# Designing a minibinder against a DUF6998 domain protein

The target is a DUF6998 domain-containing protein from Bacteroidota.

Target sequence: MKEIKELLAITASLKEQFIQYNRNFTLDGRLVGDIGEVLAAEKYNLQLLPENTPIHDAIEISTGRKIQIKSSFKENFYFPFGEYRIPDYYLALIIRKDGNLEELYNGPGEFIYKNYIIANKLKGYKNSYYRLSHNKLKRLNQQISIEDKIKMK

Starting binder: GDDDDDAVDEFLSADNPEGQMTIDTELLKAYREAMKNGETVIEAFKLFFKRMGNVLDEYEKQQQQ

A model of the two together, with the target as the first chain:
């Protein structure tokens, strides 16, 4: 159990070093997501919201615009089910082989809902989420004006 | 495709002890390497993602056999 003790020391240190990011780096299935959100906040003009904030993970510092952040190693991204859970902005980030994040979609959540989910009549999975494909998100991103994108630092 | 992404998502699930042990171990390895090289914690996070990407690619290959 020496490695578990070392890991717990590391996660405690991470929480202290990144206290401004409002993430705990717990060893309970949130670790990849927490790290992805911290890396997003390093790349974009974001402040991360408390972990229990519904719908949104962050705000854009300059505008106050609210964002849901998703990072993925593969081609699928998950979008919340239900009209009242549509995030104001959706930031879908691909985790590249070099560990850096690549923007796949950056824009209004309503645009995805209208032009992808409703337009393609997606059914959703167990009323929990919609599975969005990499290629369709990439095409939608090409239609988002610069004014409707969350700004990078 | 879609089936491969389901396998990766299941591997990464909080309910999968093997996947969670792998995630924790890879973070530990990435942190050790970054600190040894005098790199920042942010660089350690990027290394962790690089390491996890490789692990998931290998896992996917094995699921396709």
């Amino acid at each position: 159990m020496k490695e578990i003790k070392e890991l717990l020391a590391i996660t405690a240190s991470l929480k202290e070093q990144f206290i401004q990011y409002n993430r705990n780096f717990t060893l309970d299935g949130r670790l990849v997501g927490d790290i992805g959100e911290v890396l997003a906040a390093e790349k974009y003009n974001l402040q991360l919201l408390p972990e229990n904030t519904p719908i949104h993970d962050a705000i854009e510092i300059s505008t106050g615009r609210k964002i849901q952040i998703k990072s993925s190693f593969k081609e699928n991204f998950y979008f919340p089910f239900g009209e009242y859970r549509i995030p104001d902005y959706y930031l879908a980030l691909i985790i590249r082989k070099d560990g850096n994040l690549e923007e796949l979609y950056n824009g209004p959540g309503e645009f995805i809902y209208k032009n992808y989910i409703i337009a393609n009549k997606l059914k959703g999975y167990k009323n929990s989420y919609y599975r969005l494909s990499h290629n369709k998100l990439k095409r939608l991103n090409q239609q988002i004006s610069i004014e409707d994108k969350i700004k990078m630092k | 495709g879609d089936d491969d992404d389901d396998a990766v998502d299941e591997f990464l699930s909080a309910d999968n002890p093997e996947g969670q042990m792998t995630i924790d171990t890879e973070l530990l390895k990435a942190y050790r390497e970054a600190m040894k090289n005098g790199e920042t914690v942010i660089e350690a996070f990027k290394l962790f993602f690089k390491r996890m990407g490789n692990v998931l690619d290998e896992y996917e290959k094995q699921q396709q056999q």

All structures and outcomes here are computed predictions, so real binding may differ.

## Q20Y

Problem: Binder Q20, in helix 2, hydrogen-bonds to the backbone of target G29. How does Q20Y compare with the starting binder, the initial reference?

Solution: It underperforms badly in silico and cannot be placed reliably on the target. Tyrosine may be too bulky to reproduce glutamine's hydrogen bond.

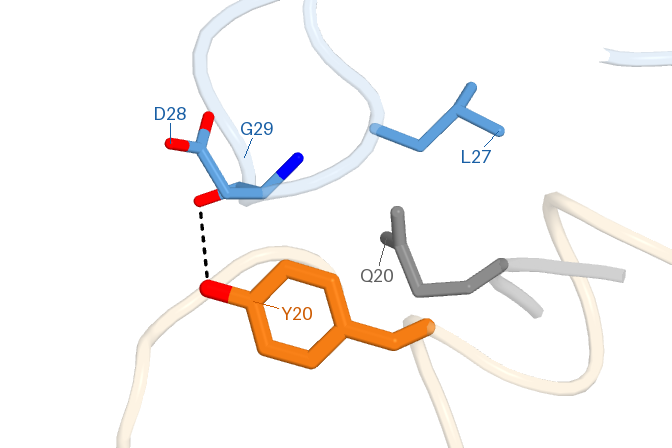
Q20Y beside target L27, D28 and G29, with the old side chain gray, the new one orange and target residues blue. Throughout, dashed lines are the polar contacts of just the one model drawn; some don't hold up in repeat predictions, and the text doesn't count them.

## L56Y

Problem: Binder L56, in helix 3, rests against target F73. What does L56Y do?

Solution: This candidate greatly underperforms in silico, with no dependable binding position. A larger, hydroxyl-bearing ring probably fits poorly beside F73.

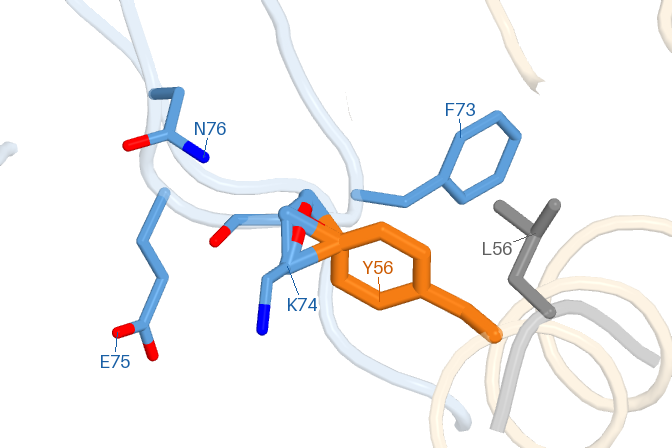
L56Y near target F73, K74, E75 and N76.

## A14N and I42N

Problem: Binder loop residue A14 grazes target D28 and G29, while I42 in helix 3 contacts target F18, L39 and E42. What if both become asparagine?

Solution: The pair underperforms severely in silico, leaving the complex uncertain. A polar amide against F18 and L39 is a plausible cause, though neither change is isolated.

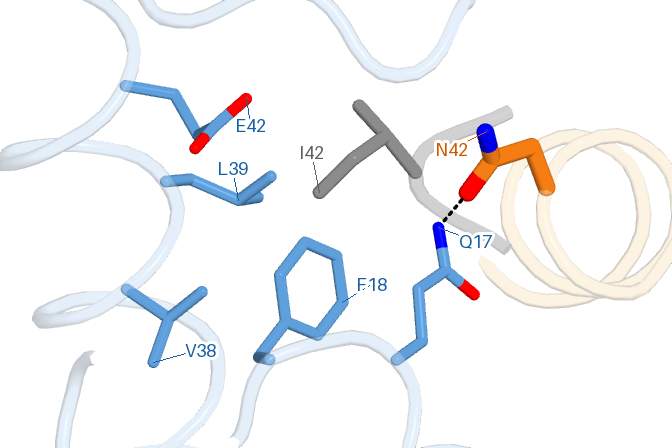
I42N near target F18, L39 and E42.

## D24A

Problem: Binder D24, in helix 2, lies against target L7 and L27. How does D24A fare?

Solution: It outperforms in silico and becomes the reference. Alanine keeps only the L7 contact, so the benefit likely comes from removing a charge from hydrophobic surroundings.

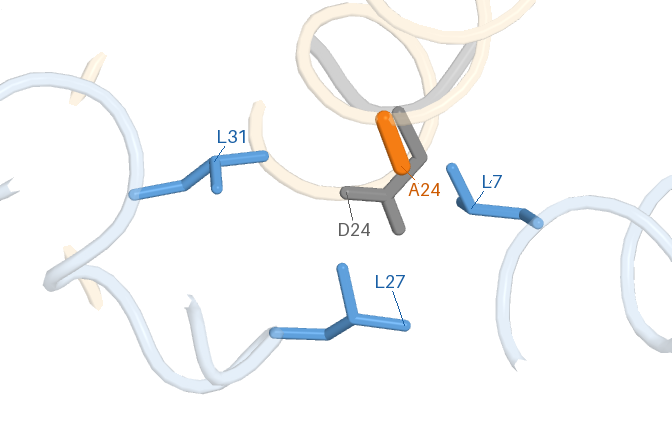
D24A beside target L7, L27 and L31.

## D6S and F45V

Problem: Binder D6, in helix 1, forms a salt bridge with target R131. Binder F45, in helix 3, sits among target L14, F18, F25, I35, V38 and L39. What follows from D6S with F45V?

Solution: In silico, the candidate underperforms by a wide margin. Serine only skims target N76, and valine scarcely reaches L14, I35 and L39. Binder I23, V41 and I42 also lose contacts, although binder L27 gains target I10. An underfilled hydrophobic pocket seems likely, but D6S may contribute.

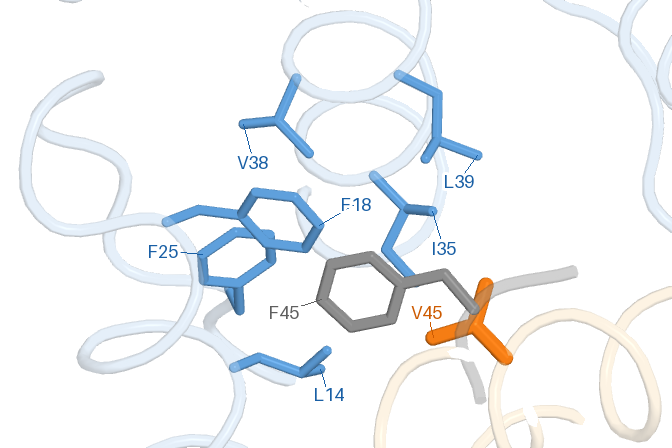
F45V among target L14, F18, F25, I35, V38 and L39.

## D57E

Problem: Binder D57, in helix 3, forms salt bridges with target K74 and K97. What does D57E do?

Solution: It matches the reference in silico and is not kept. Glutamate merely brushes K97, suggesting that these bridges contribute little.

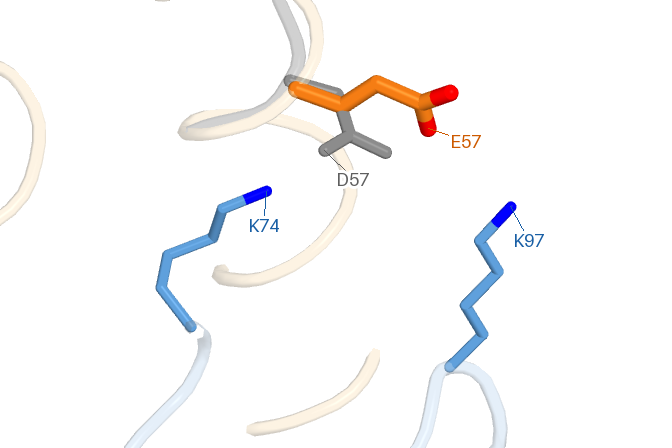
D57E with target K74 and K97.

## F49L

Problem: Binder F49, in helix 3, nestles among target V32, I35, G36, L39, F73, I95, G99 and L101. How does F49L compare?

Solution: Leucine underperforms drastically in silico, and no trustworthy placement emerges. This broad pocket probably needs the volume and flat face of a ring.

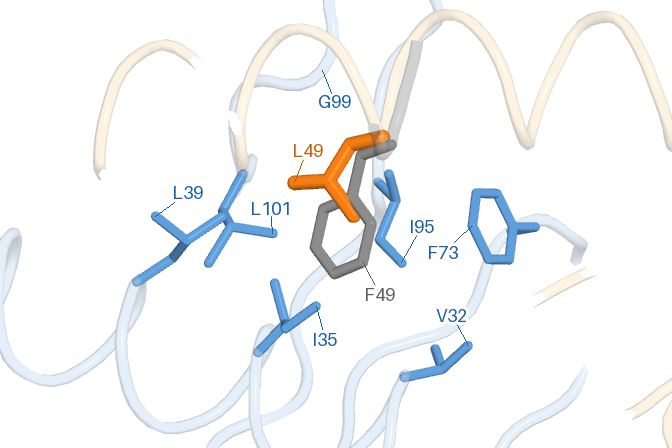
F49L overlaid on the earlier design's pose, among target V32, I35, L39, F73 and I95.

## G53H and E60I

Problem: In binder helix 3, G53 lightly contacts target F73, and E60 forms a salt bridge with target K74. What happens with G53H and E60I?

Solution: The pair outperforms in silico and joins D24A in the reference. Histidine contacts target F73, I95, R96 and K97, and hydrogen-bonds to the I95 and R96 backbone. I60 has no lasting target partner. Binder D2 and D9 gain contacts, while I23 and L28 lose some. Filling the space beside glycine plausibly helps, but the changes are not tested separately.

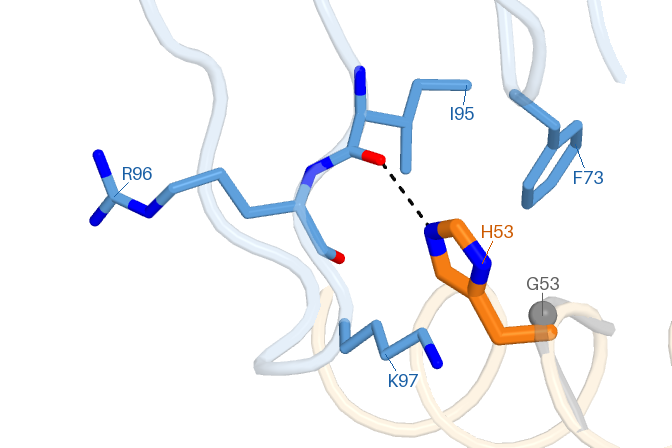
G53H beside target F73, I95, R96 and K97.

## Y31M

Problem: Binder Y31, in helix 2, now skims target S13 and L14. What does Y31M do?

Solution: In silico it ties with the reference, which stays. Methionine reaches target I10, while binder F49 loses target V32. The tyrosine ring appears dispensable.

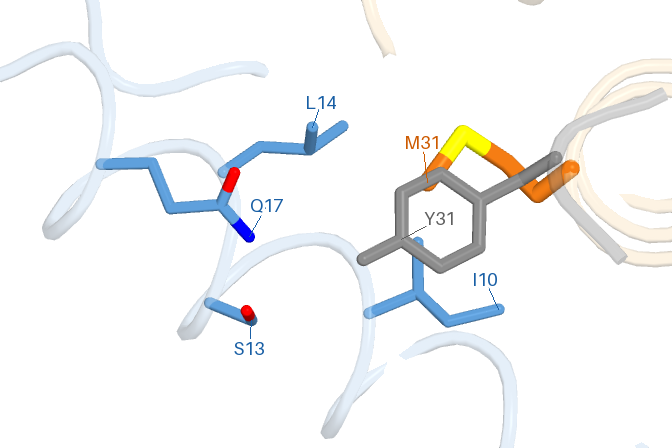
Y31M near target I10, S13, L14 and Q17.

## A7L and M52L

Problem: Binder A7, in helix 1, has no persistent target contact, and M52 in helix 3 leans on target F73. What if both become leucine?

Solution: The candidate performs comparably in silico and is set aside. Binder L7 stays off the interface and L52 retains F73, apparently replacing one adequate hydrophobic contact with another.

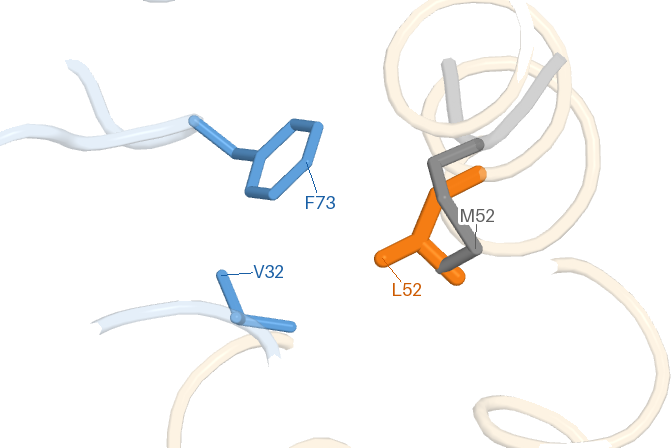
M52L with target V32 and F73.

## D6E and Y31M

Problem: Binder D6 pairs with target R131, and Y31 grazes target S13 and L14. How do D6E and Y31M fare together?

Solution: They draw level with the reference in silico, and neither is kept. Glutamate hardly reaches R131, while methionine settles against L14. Both positions seem tolerant.

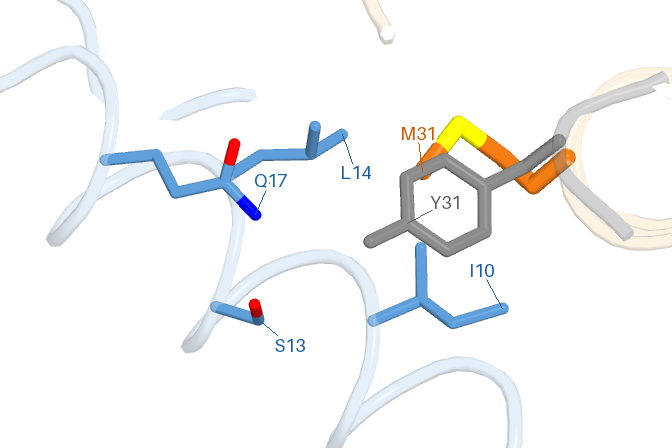
Y31M beside target I10, S13, L14 and Q17.

## T25L

Problem: Binder T25, in helix 2, brushes target L7. What does T25L do?

Solution: Performance in silico is about the same, so threonine stays. Binder L25 and L28 both reach target E3, but L28 loses target I10, perhaps an even trade.

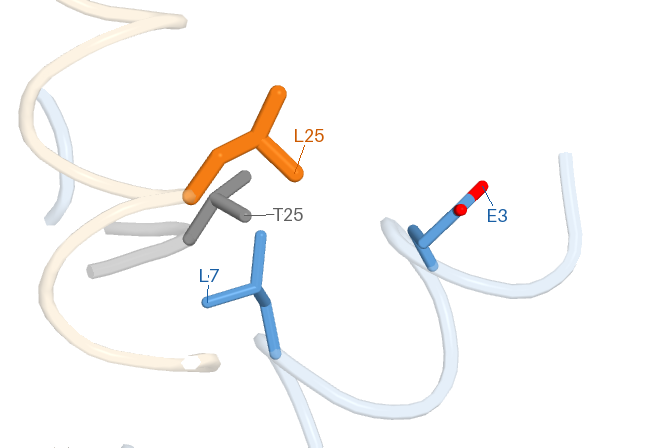
T25L near target E3 and L7.

## F49I

Problem: Binder F49 spans the pocket from target V32, I35 and L39 across to F73 and I95. How does F49I compare?

Solution: It underperforms in silico. Isoleucine retains only target F73, I95 and G99. Binder K46 loses target L39 and H53 loses its packing against I95, although binder I23 regains V32. Like leucine, isoleucine seems too small for the pocket.

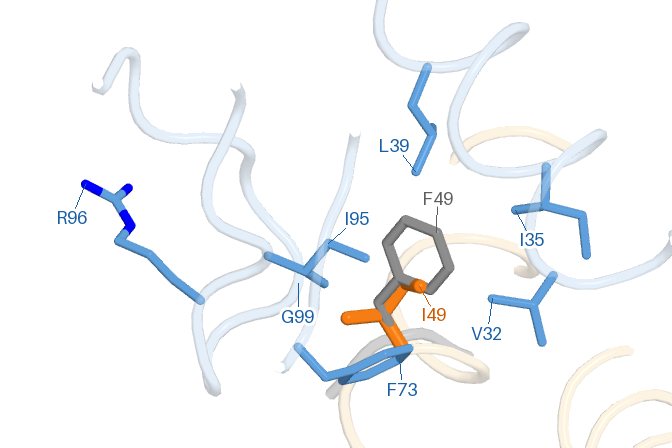
F49I among target V32, I35, L39, F73, I95 and G99.

## A24L and Y31I

Problem: Binder A24 contacts target L7, and Y31 just reaches target S13 and L14. What follows from A24L with Y31I?

Solution: The result is a tie in silico, and the reference stands. Leucine contacts target L7, L27 and L31, and isoleucine meets L14. Binder L12, I23 and D57 gain interactions too, but losses at binder D2, D5 and D9 may offset these.

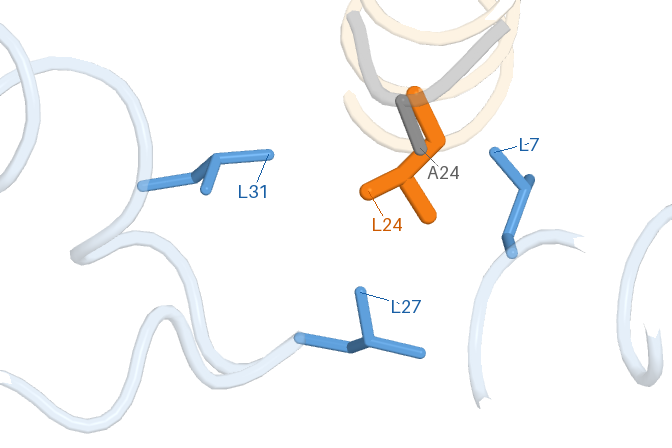
A24L beside target L7, L27 and L31.

## D6E and H53Y

Problem: Binder D6 pairs with target R131, while H53 lies against target F73 and I95 to K97, making backbone hydrogen bonds. What do D6E and H53Y do?

Solution: Together they underperform in silico. Glutamate has no stable target contact. Tyrosine still meets F73, R96 and K97 but lacks the hydrogen bonds, and binder D57 loses its bridge to K97. Since D6E is tolerated alongside Y31M, H53Y is the likelier cause.

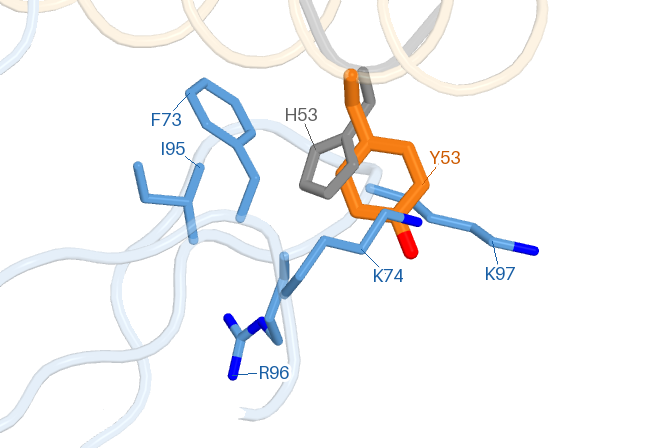
H53Y near target F73, I95, R96 and K97.

## M52L

Problem: Binder M52 rests on target F73. How does M52L fare alone?

Solution: It is on a par with the reference in silico and is not adopted. Leucine keeps the F73 contact, while binder L28 exchanges target I10 for E3. Either hydrophobic side chain seems sufficient.

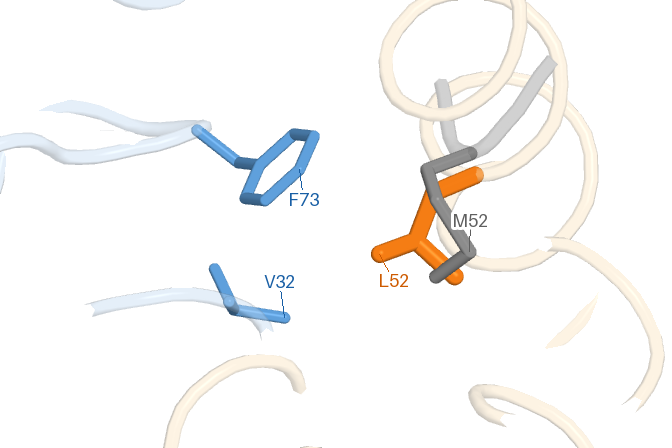
M52L beside target V32 and F73.

## D6E

Problem: Binder D6 forms a salt bridge with target R131. What does D6E do alone?

Solution: Little shifts in silico, so aspartate stays. Glutamate holds no consistent target contact, suggesting the bridge is expendable. This also points to H53Y as the cause of the earlier pair's decline.

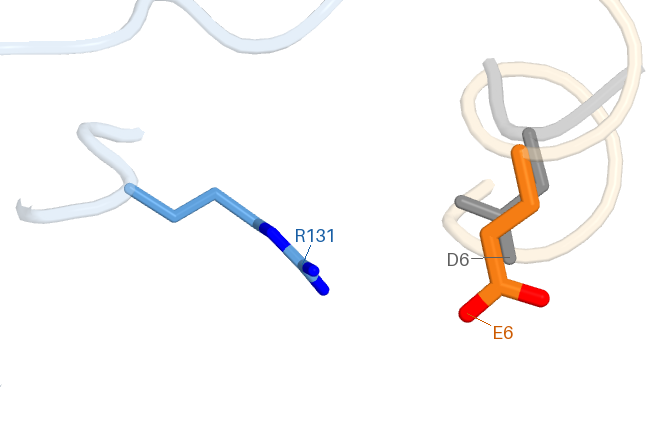
D6E with target R131.

## H53W and L56I

Problem: Binder H53 and L56 both contact target F73, and H53 also hydrogen-bonds to the backbone of target I95 and R96. What happens with H53W and L56I?

Solution: The candidate keeps pace in silico without replacing the reference. Tryptophan contacts target F73, R96 and K97 and preserves the backbone hydrogen bonds, while isoleucine retains F73. A ring NH, which histidine and tryptophan share and tyrosine lacks, may be what matters.

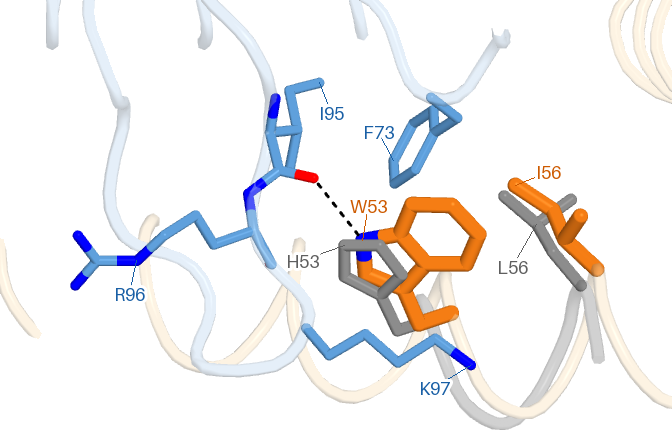
H53W and L56I near target F73, I95, R96 and K97.

## What this target wants from a binder

The best design carries D24A, G53H and E60I, and far outperforms the starting binder in silico.

Final binder: GDDDDDAVDEFLSADNPEGQMTIATELLKAYREAMKNGETVIEAFKLFFKRMHNVLDEYIKQQQQ

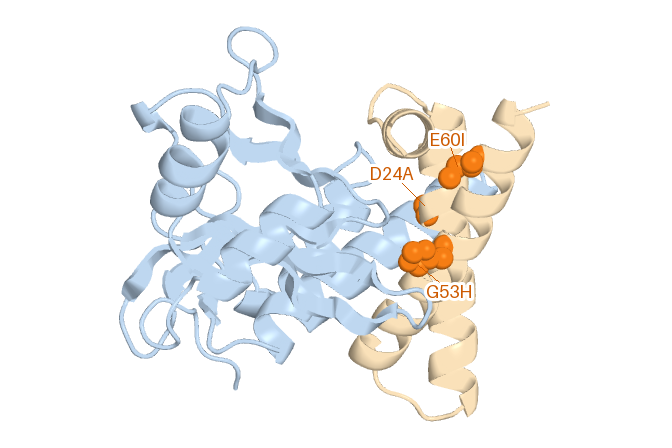
The final complex, with the target pale blue, the binder pale orange and the changed side chains as orange spheres.

The predictions favor a hydrophobic core on binder helix 3, with phenylalanine at 49 and probably F45 and I42, which are changed only in pairs. Beside target F73, they accept methionine or leucine at binder position 52 and leucine or isoleucine at 56. Position 53 appears to suit a ring that can hydrogen-bond to the backbone of target I95 and R96. On binder helix 2, they favor glutamine over tyrosine at 20 and a nonpolar residue at 24.

The predictions argue against shrinking the core aromatics, placing tyrosine at 56 or probably 53, and setting charged or polar groups against hydrophobic patches. Binder positions 7, 25 and 31 tolerate the changes tried, and the salt bridges from D6 and D57 seem to add little to predicted binding.